Designing a minibinder against YlbF

YlbF from Alicyclobacillus is a cell fate regulator of the YheA/YmcA/DUF963 family, associated with sporulation, competence and biofilm development. The site is mostly helical. It includes a stretch from F43 to L55, a loop carrying E59 and P60, a stretch from Q62 to S72, and another from L85 to Q99.

The target sequence, possibly one domain of the full protein: MNPYDHAHALARAMQAWEPYQRAKRAKEAIERDEPTKQMVLDFYRRQYQLEAKRLRGEEPTQEELETLRRLSEIVQLHQDARAYLEADLELQRLWMDIQRIVAEPLEDVRLWSLDDIMREMGRES

The starting binder, 67 residues long: SEAERLIREARILMKRAPEAFAYYERKAVEDGENADFYERLAYSLYGHRTGAAFSLLRRAEEILRRQ

Folding the sequences together gives this model.
């Protein structure tokens, strides 16, 4: 079986895996309660807004980080919101782990790191 | 074209995701008291940006197949 067939099988396995199913159930639960859904969406929007500022060169202040942290604690007091945030986090960890596993063999066949060459050329800071 | 715009946006998201992860992972090390919060933020920003990039690429592929 070629790598493409295995990749499709992996996608199906991920959909059947408990972390995925938990995330799906948690999403369905918060969609039944619009105020809870909007609270969770607002939390994610604030995360992305803060990160967008960072990528424009504006480092997050301690006040901004503390405000987001307090919002996280408040949102997690709601059972359905907490369940969704925990399920989503586990799913993102799974996603990153899978990316690392499939990427590792590619690094093994390189003669040198592109990052090292780009840093040596002075084009990244 | 719309497909080309979606591909450009996906590339930006893919480039930025590792940067976000690394930044907040360093914060987790520097501020161990809040490490759990920073680790959650690192994974959230990475996962959602790469997921969005692949969604944009899927949409671009659909547009190109209809042409």
């Amino acid at each position: 079986m070629n790598p493409y067939d295995h990749a499709h099988a992996l996608a199906r396995a991920m959909q059947a895996w408990e972390p995925y199913q938990r995330a799906k159930r948690a999403k369905e639960a918060i969609e039944r309660d619009e105020p809870t859904k909007q609270m969770v969406l607002d939390f994610y929007r604030r995360q992305y807004q803060l990160e967008a500022k960072r990528l424009r060169g504006e480092e997050p202040t301690q006040e901004e980080l503390e405000t987001l942290r307090r919002l996280s604690e408040i949102v997690q007091l709601h059972q359905d919101a907490r369940a969704y945030l925990e399920a989503d986090l586990e799913l993102q960890r799974l996603w990153m782990d899978i990316q690392r596993i499939v990427a590792e063999p590619l690094e093994d066949v390189r003669l040198w790191s592109l990052d090292d060459i780009m840093r040596e050329m002075g084009r990244e800071s | 074209s719309e497909a080309e715009r979606l591909i450009r946006e996906a590339r930006i998201l893919m480039k930025r995701a590792p940067e976000a992860f690394a930044y907040y992972e360093r914060k987790a090390v520097e501020d161990g008291e809040n490490a759990d919060f920073y680790e959650r933020l690192a994974y959230s920003l990475y996962g959602h940006r790469t997921g969005a990039a692949f969604s944009l690429l899927r949409r671009a592929e659909e547009i190109l197949r209809r042409q």

The binder meets the site mainly through its second helix, with help from its first. Each mutant is compared with the parent, meaning the best design so far. All structures and outcomes here come from computation, not from experiment.

Adding R40F+H48V to the binder should make binding weaker. In the parent's second helix, R40 rests on the target's L89, while H48 hydrogen bonds to the target's Y48 and D88. The mutant has no reliable placement on the target. Valine cannot make those bonds, a plausible cost, but the two mutations are not separated.

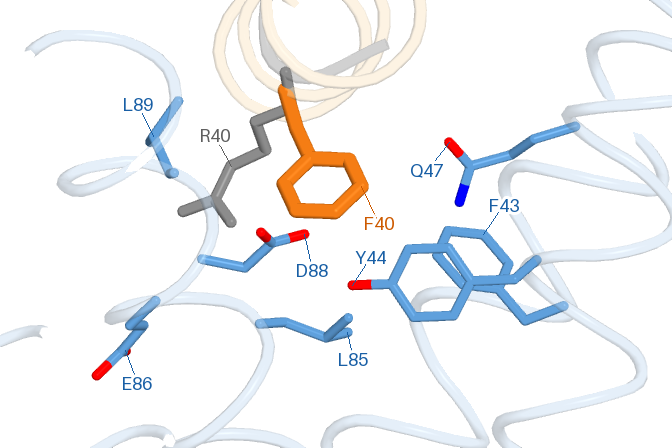
R40F near the target's F43, L85 and L89, with the old side chain gray, the new one orange and target residues blue. These views use one predicted model apiece and draw its polar contacts as dashes; the description keeps to bonds found in a majority of the models.

Y46V+F54W, applied to this binder, yields a looser predicted complex. The binder's Y46 lies against the target's M96 and hydrogen bonds to Q99, and its F54 lies against the target's W95. With one ring removed and the other enlarged, the binding position becomes uncertain, and either change could be responsible.

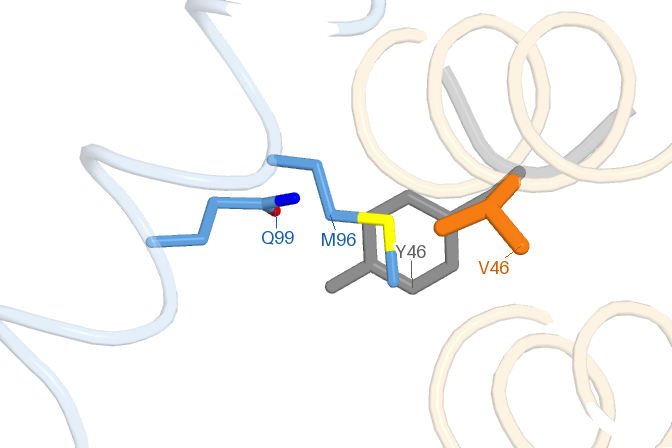
Y46V beside the target's M96 and Q99.

Carrying A20Y+F37W+L45R, the binder is probably about as strong as the parent. Y20, in the first helix, now hydrogen bonds to the backbone of the target's E51. W37 adds the target's F43 and S72 to its L68 and R69 contacts, and R45 forms a salt bridge with E51. But the binder's Y38 and L41 lose their packing, and its R26 comes near the target's like-charged R54. Gains and losses seem to cancel, and the parent stays.

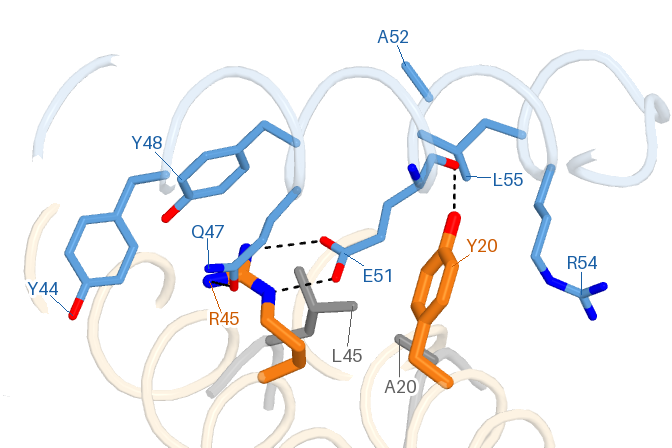
L45R and A20Y around the target's Q47, Y48, E51 and R54.

The binder with E19R+F21Y+F37Y should bind less tightly than the parent. E19 only grazed the target's R54, while F21 covered the target's M96 and F37 its L68 and R69. No convincing complex emerges. A positive charge near R54 or hydroxyls in greasy contacts could be at fault.

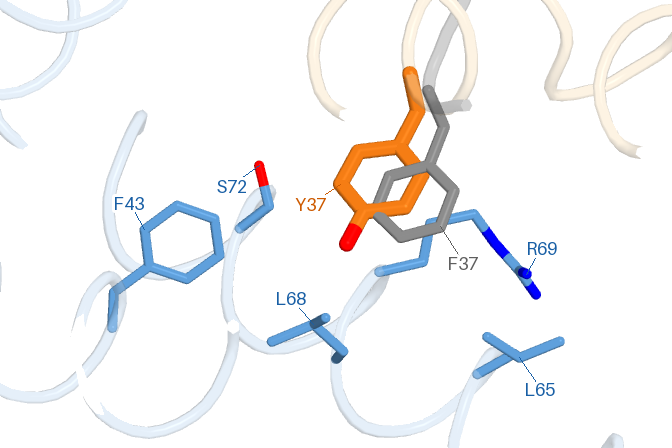
F37Y among the target's F43, L65, L68 and R69.

The interface with S44T is likely better than the parent's. Serine, in the second helix, hydrogen bonded to the target's Q47. Threonine packs against the target's Y44, and the binder's Y24 gains a hydrogen bond to the target's E51. The extra methyl may improve the fit while leaving a hydroxyl available. This mutant becomes the parent.

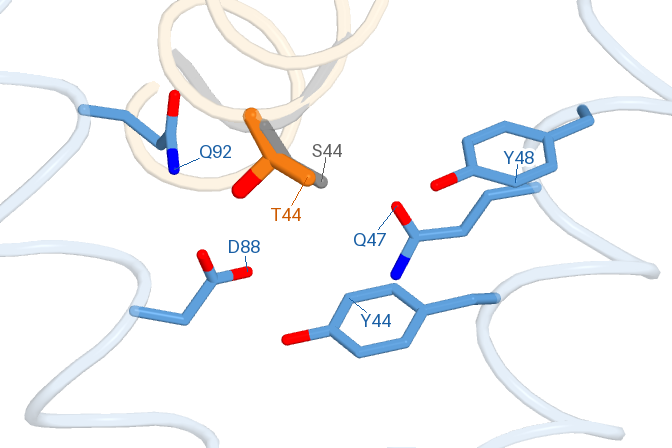
S44T beside the target's Y44 and Q47.

Adding E39I should make binding much weaker. The binder's E39, also in the second helix, only brushes the target's R93, yet with isoleucine there is no dependable docking. An acid near that arginine may matter, although so light a contact does not explain so large a drop.

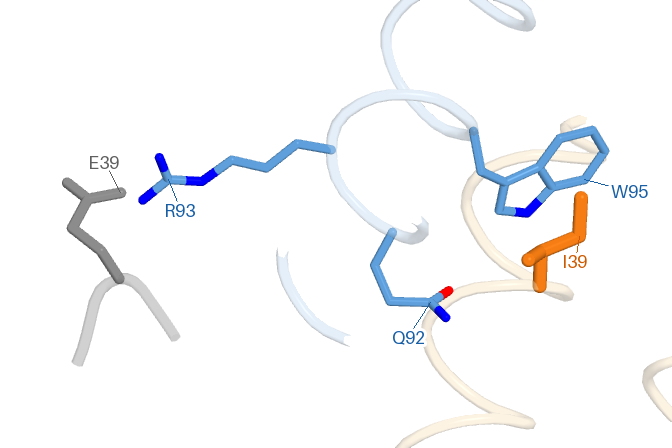
E39I, laid onto the parent's pose, near the target's Q92, R93 and W95.

I12E+R16N yields a tighter predicted binder. In the first helix, position 12 makes no lasting contact with either side chain, and N16 touches the target's L55 as arginine did. Elsewhere, the binder's E19 and E39 form salt bridges with the target's R54 and R93. These may outweigh E19's approach to the target's like-charged E51 and the packing lost by the binder's Y23 and T44. The effect looks indirect, and both mutations are carried forward.

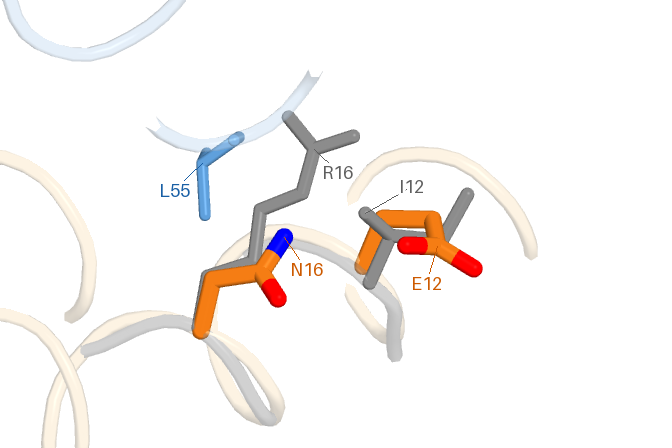
R16N and I12E, with the target's L55.

Carrying N16R+R40F+R49L, the binder is probably stronger than the parent. R16 still touches the target's L55. R40, which in this parent hydrogen bonded to the backbone of the target's L85, gives way to a ring nestled among the target's F43, L85 and L89. L49 has no lasting contact, where arginine skimmed the target's E51 and L55. The binder's L41 gains a backbone hydrogen bond to the target's Q47, and Y46 reaches the target's W95, though the E39 salt bridge goes. Filling a hydrophobic patch is an appealing explanation, but F40 is not tested alone. All three mutations enter the new parent.

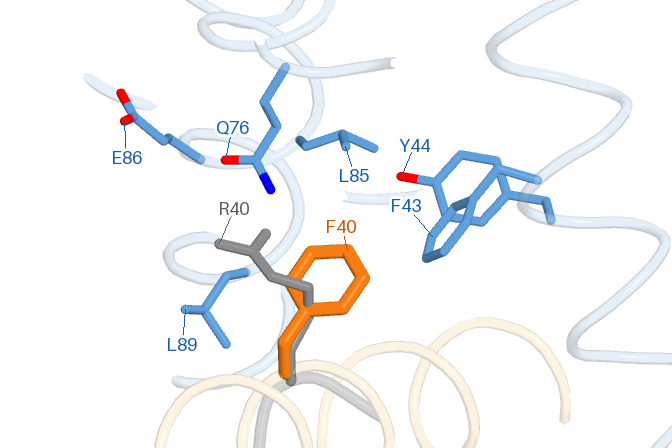
R40F against the target's F43, L85 and L89.

The binder with A20E+Y38R should hold the target less tightly than the parent. Alanine scarcely met the target's E51 and R54. E20 pairs with R54 but also sits near the negative E51. R38 largely gives up tyrosine's packing on the target's L65, and the binder's N34 and L41 lose contacts too. New charge pairing apparently fails to repay these costs.

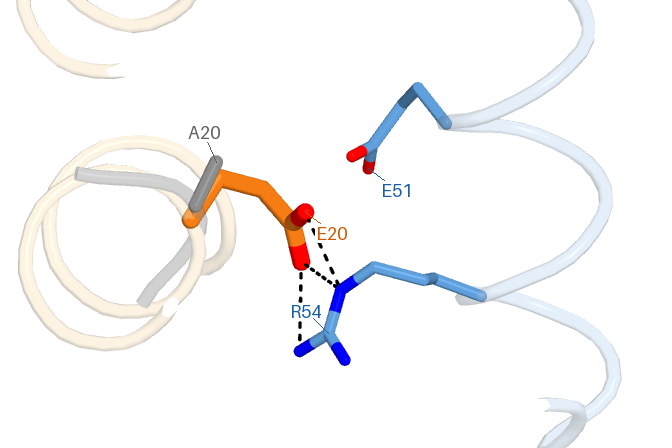
A20E near the target's E51 and R54.

The interface with M14F+R16N is likely far worse than the parent's. The binder's M14 had no lasting target contact, R16 touched the target's L55, and the mutant finds no reliable position. An earlier parent tolerated N16, so the bulky F14 may be disturbing the binder's own fold, which the contacts cannot confirm.

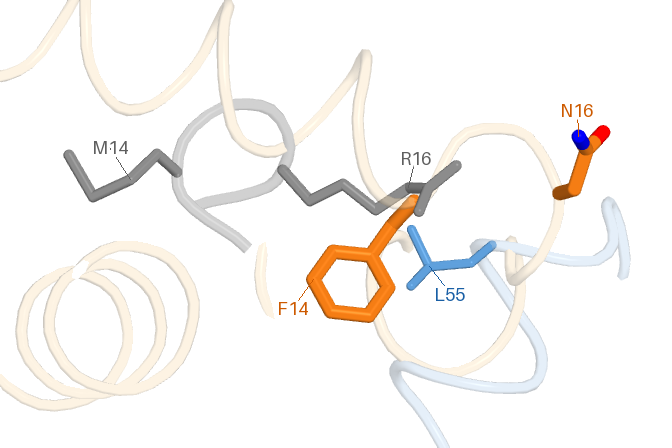
R16N and M14F, laid onto the parent's pose, with the target's L55.

Adding Y23M+F37L should weaken binding greatly. Y23 reached from the first helix to the target's R54, E59 and P60, whereas methionine keeps only R54. F37 spanned the target's F43, L68 and R69, whereas leucine keeps only R69. Both replacements remain hydrophobic, which suggests that the breadth of a ring matters at one or both positions.

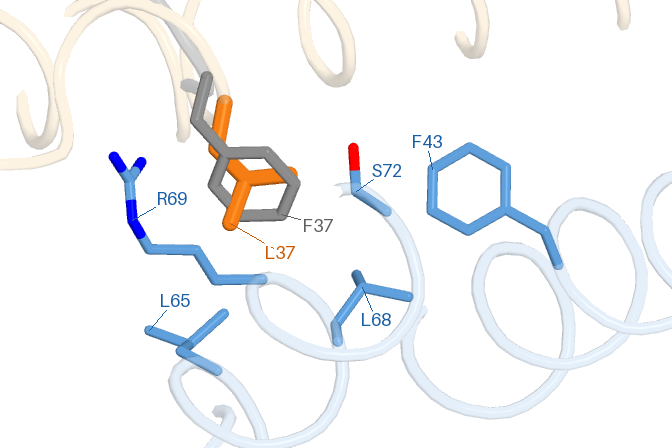
F37L among the target's F43, L68 and R69.

Y46F, applied to the parent, yields a looser predicted binder. Tyrosine lay against the target's W95, M96 and Q99 and hydrogen bonded to Q99. Phenylalanine retains only M96. This isolates the hydroxyl, which seems both to supply a bond and to hold the ring against its neighbors.

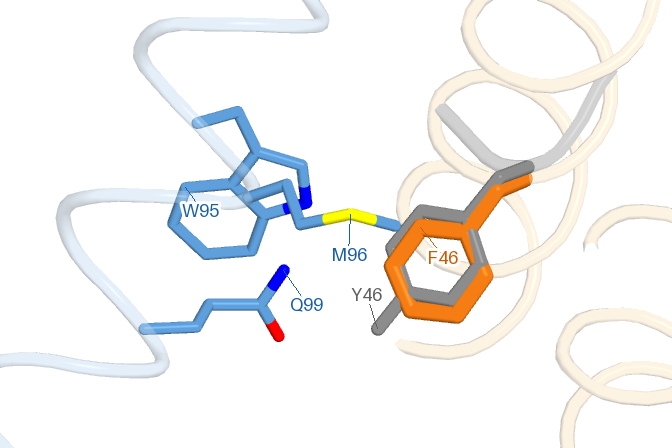
Y46F beside the target's W95, M96 and Q99.

Carrying L49K, the binder is probably far weaker than the parent. L49, in the second helix, has no persistent target contact, yet lysine leaves the complex poorly defined. The contacts do not explain this, and neither does positive charge alone, since earlier parents docked with arginine here.

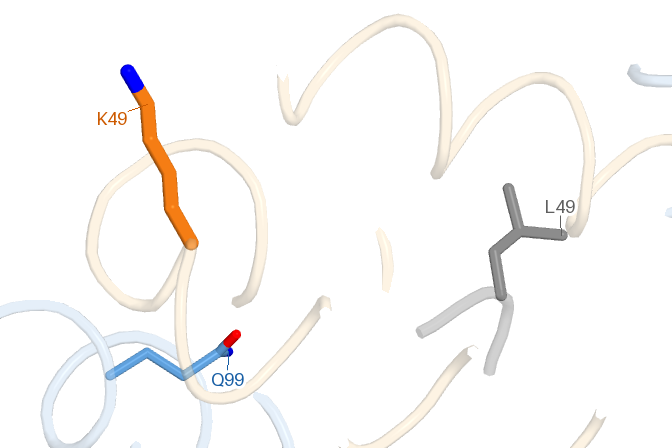
L49K, laid onto the parent's pose, with the target's Q99.

The binder with R16I+F37D should bind far less tightly than the parent. I16 keeps the contact with the target's L55. D37 forms a salt bridge with the target's R69 but abandons F43 and L68, and the binder's L41 loses its backbone bond. The likelier culprit is a short, charged side chain where a ring covered hydrophobic surface.

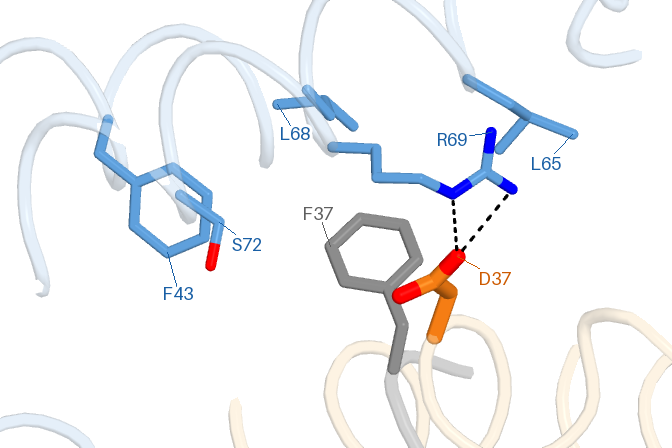
F37D near the target's F43, L68 and R69.

The interface with F37Y+G47F+H48F is likely much worse than the parent's, and no trustworthy arrangement appears. Y37 adds a hydroxyl to the patch around the target's L68. F47 puts a large ring where glycine just cleared the target's Q92 and W95. F48 cannot make histidine's bonds to the target's Y48 and D88. Any of these could contribute.

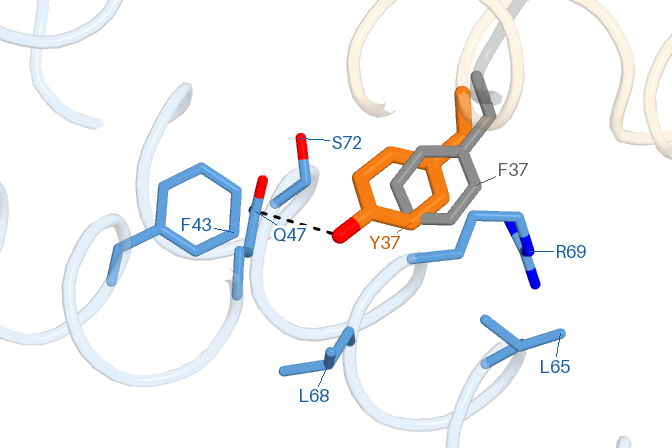
F37Y among the target's F43, L68, R69 and S72.

Adding F40S+Y46L should make binding much weaker. S40 keeps the target's L89 but loses F43 and L85. L46 keeps the target's M96 but loses W95 and Q99. The binder's L41 and T44 also stop hydrogen bonding to the target's Q47, so shrinking both rings seems to loosen the middle of the helix as well.

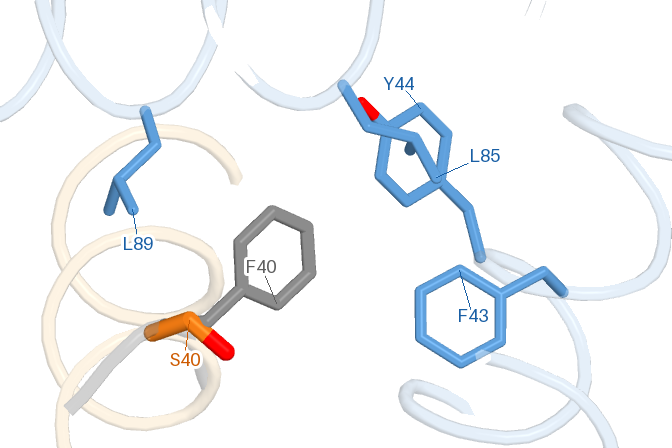
F40S near the target's F43, L85 and L89.

R16N on its own yields a binder predicted to match the parent, which is kept. Asparagine touches the target's L55 just as arginine does. This points to M14F as the trouble in M14F+R16N. It also hints that the earlier gains owed more to I12E, and to R40F or R49L, than to position 16, although those backgrounds differed.

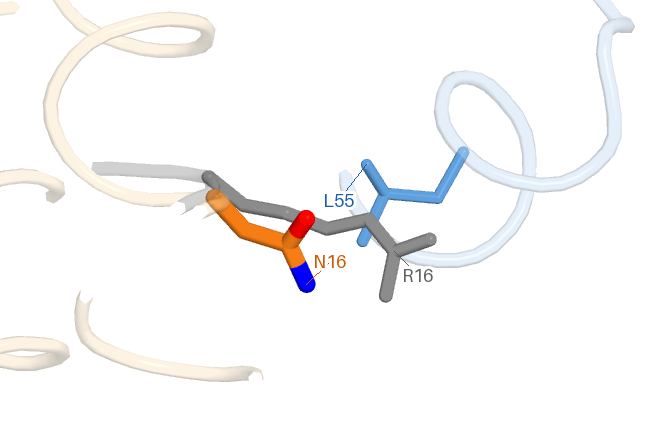
R16N beside the target's L55.

Carrying F21Y+Y23L, the binder is probably weaker than the parent. Y21 preserves the contact with the target's M96, but L23 loses the target's P60 and hardly reaches R54 and E59. The binder's Y38 also comes off the target's L65. As with methionine, losing the ring at 23 is a plausible cause, though it is not isolated.

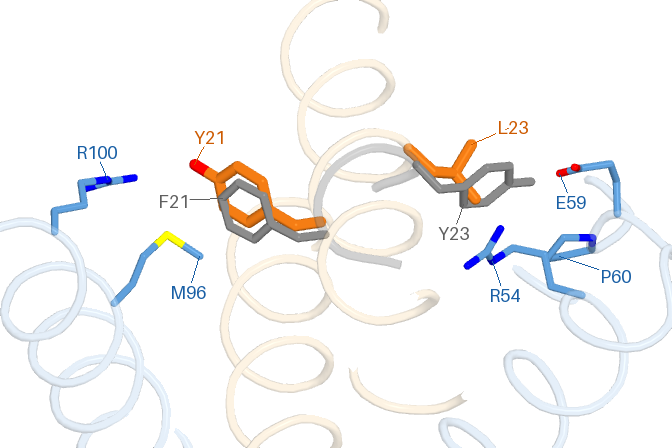
Y23L and F21Y, with the target's R54, E59, P60 and M96.

The best design overall carries I12E+R40F+S44T+R49L. It has a confidently modelled interface and is predicted to bind far better than the start.

Its sequence: SEAERLIREARELMKRAPEAFAYYERKAVEDGENADFYEFLAYTLYGHLTGAAFSLLRRAEEILRRQ

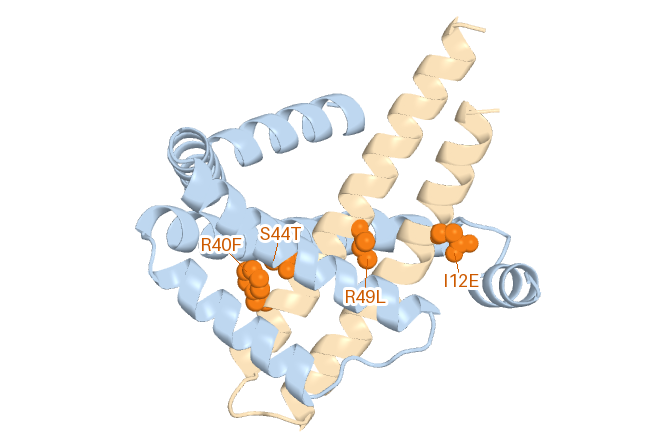
The final complex, with the target pale blue, the binder pale orange and the side chains that differ from the start as orange spheres.

The predictions favor a second helix rich in aromatic side chains. They favor phenylalanine at 37 for the target's F43, L68 and R69, phenylalanine at 40 for its F43, L85 and L89, and tyrosine at 46, hydroxyl included, for its W95, M96 and Q99. The binder's Y38, L41, Y43, L45 and F54 supply further packing. Between them sit polar anchors: T44 for the target's Q47, H48 for its Y48 and D88, and T50 for its W95. On the first helix, F21 covers the target's M96 and Y23 reaches its loop, while position 16 accepts arginine or asparagine.

The same predictions argue against trading the rings at 23, 37, 40 and 46 for smaller side chains, or giving up packing to gain a salt bridge, although most of that evidence comes from combined mutations. They also favor keeping E39, L49 and probably M14, where substitutions are predicted to be costly despite little or no direct contact with YlbF.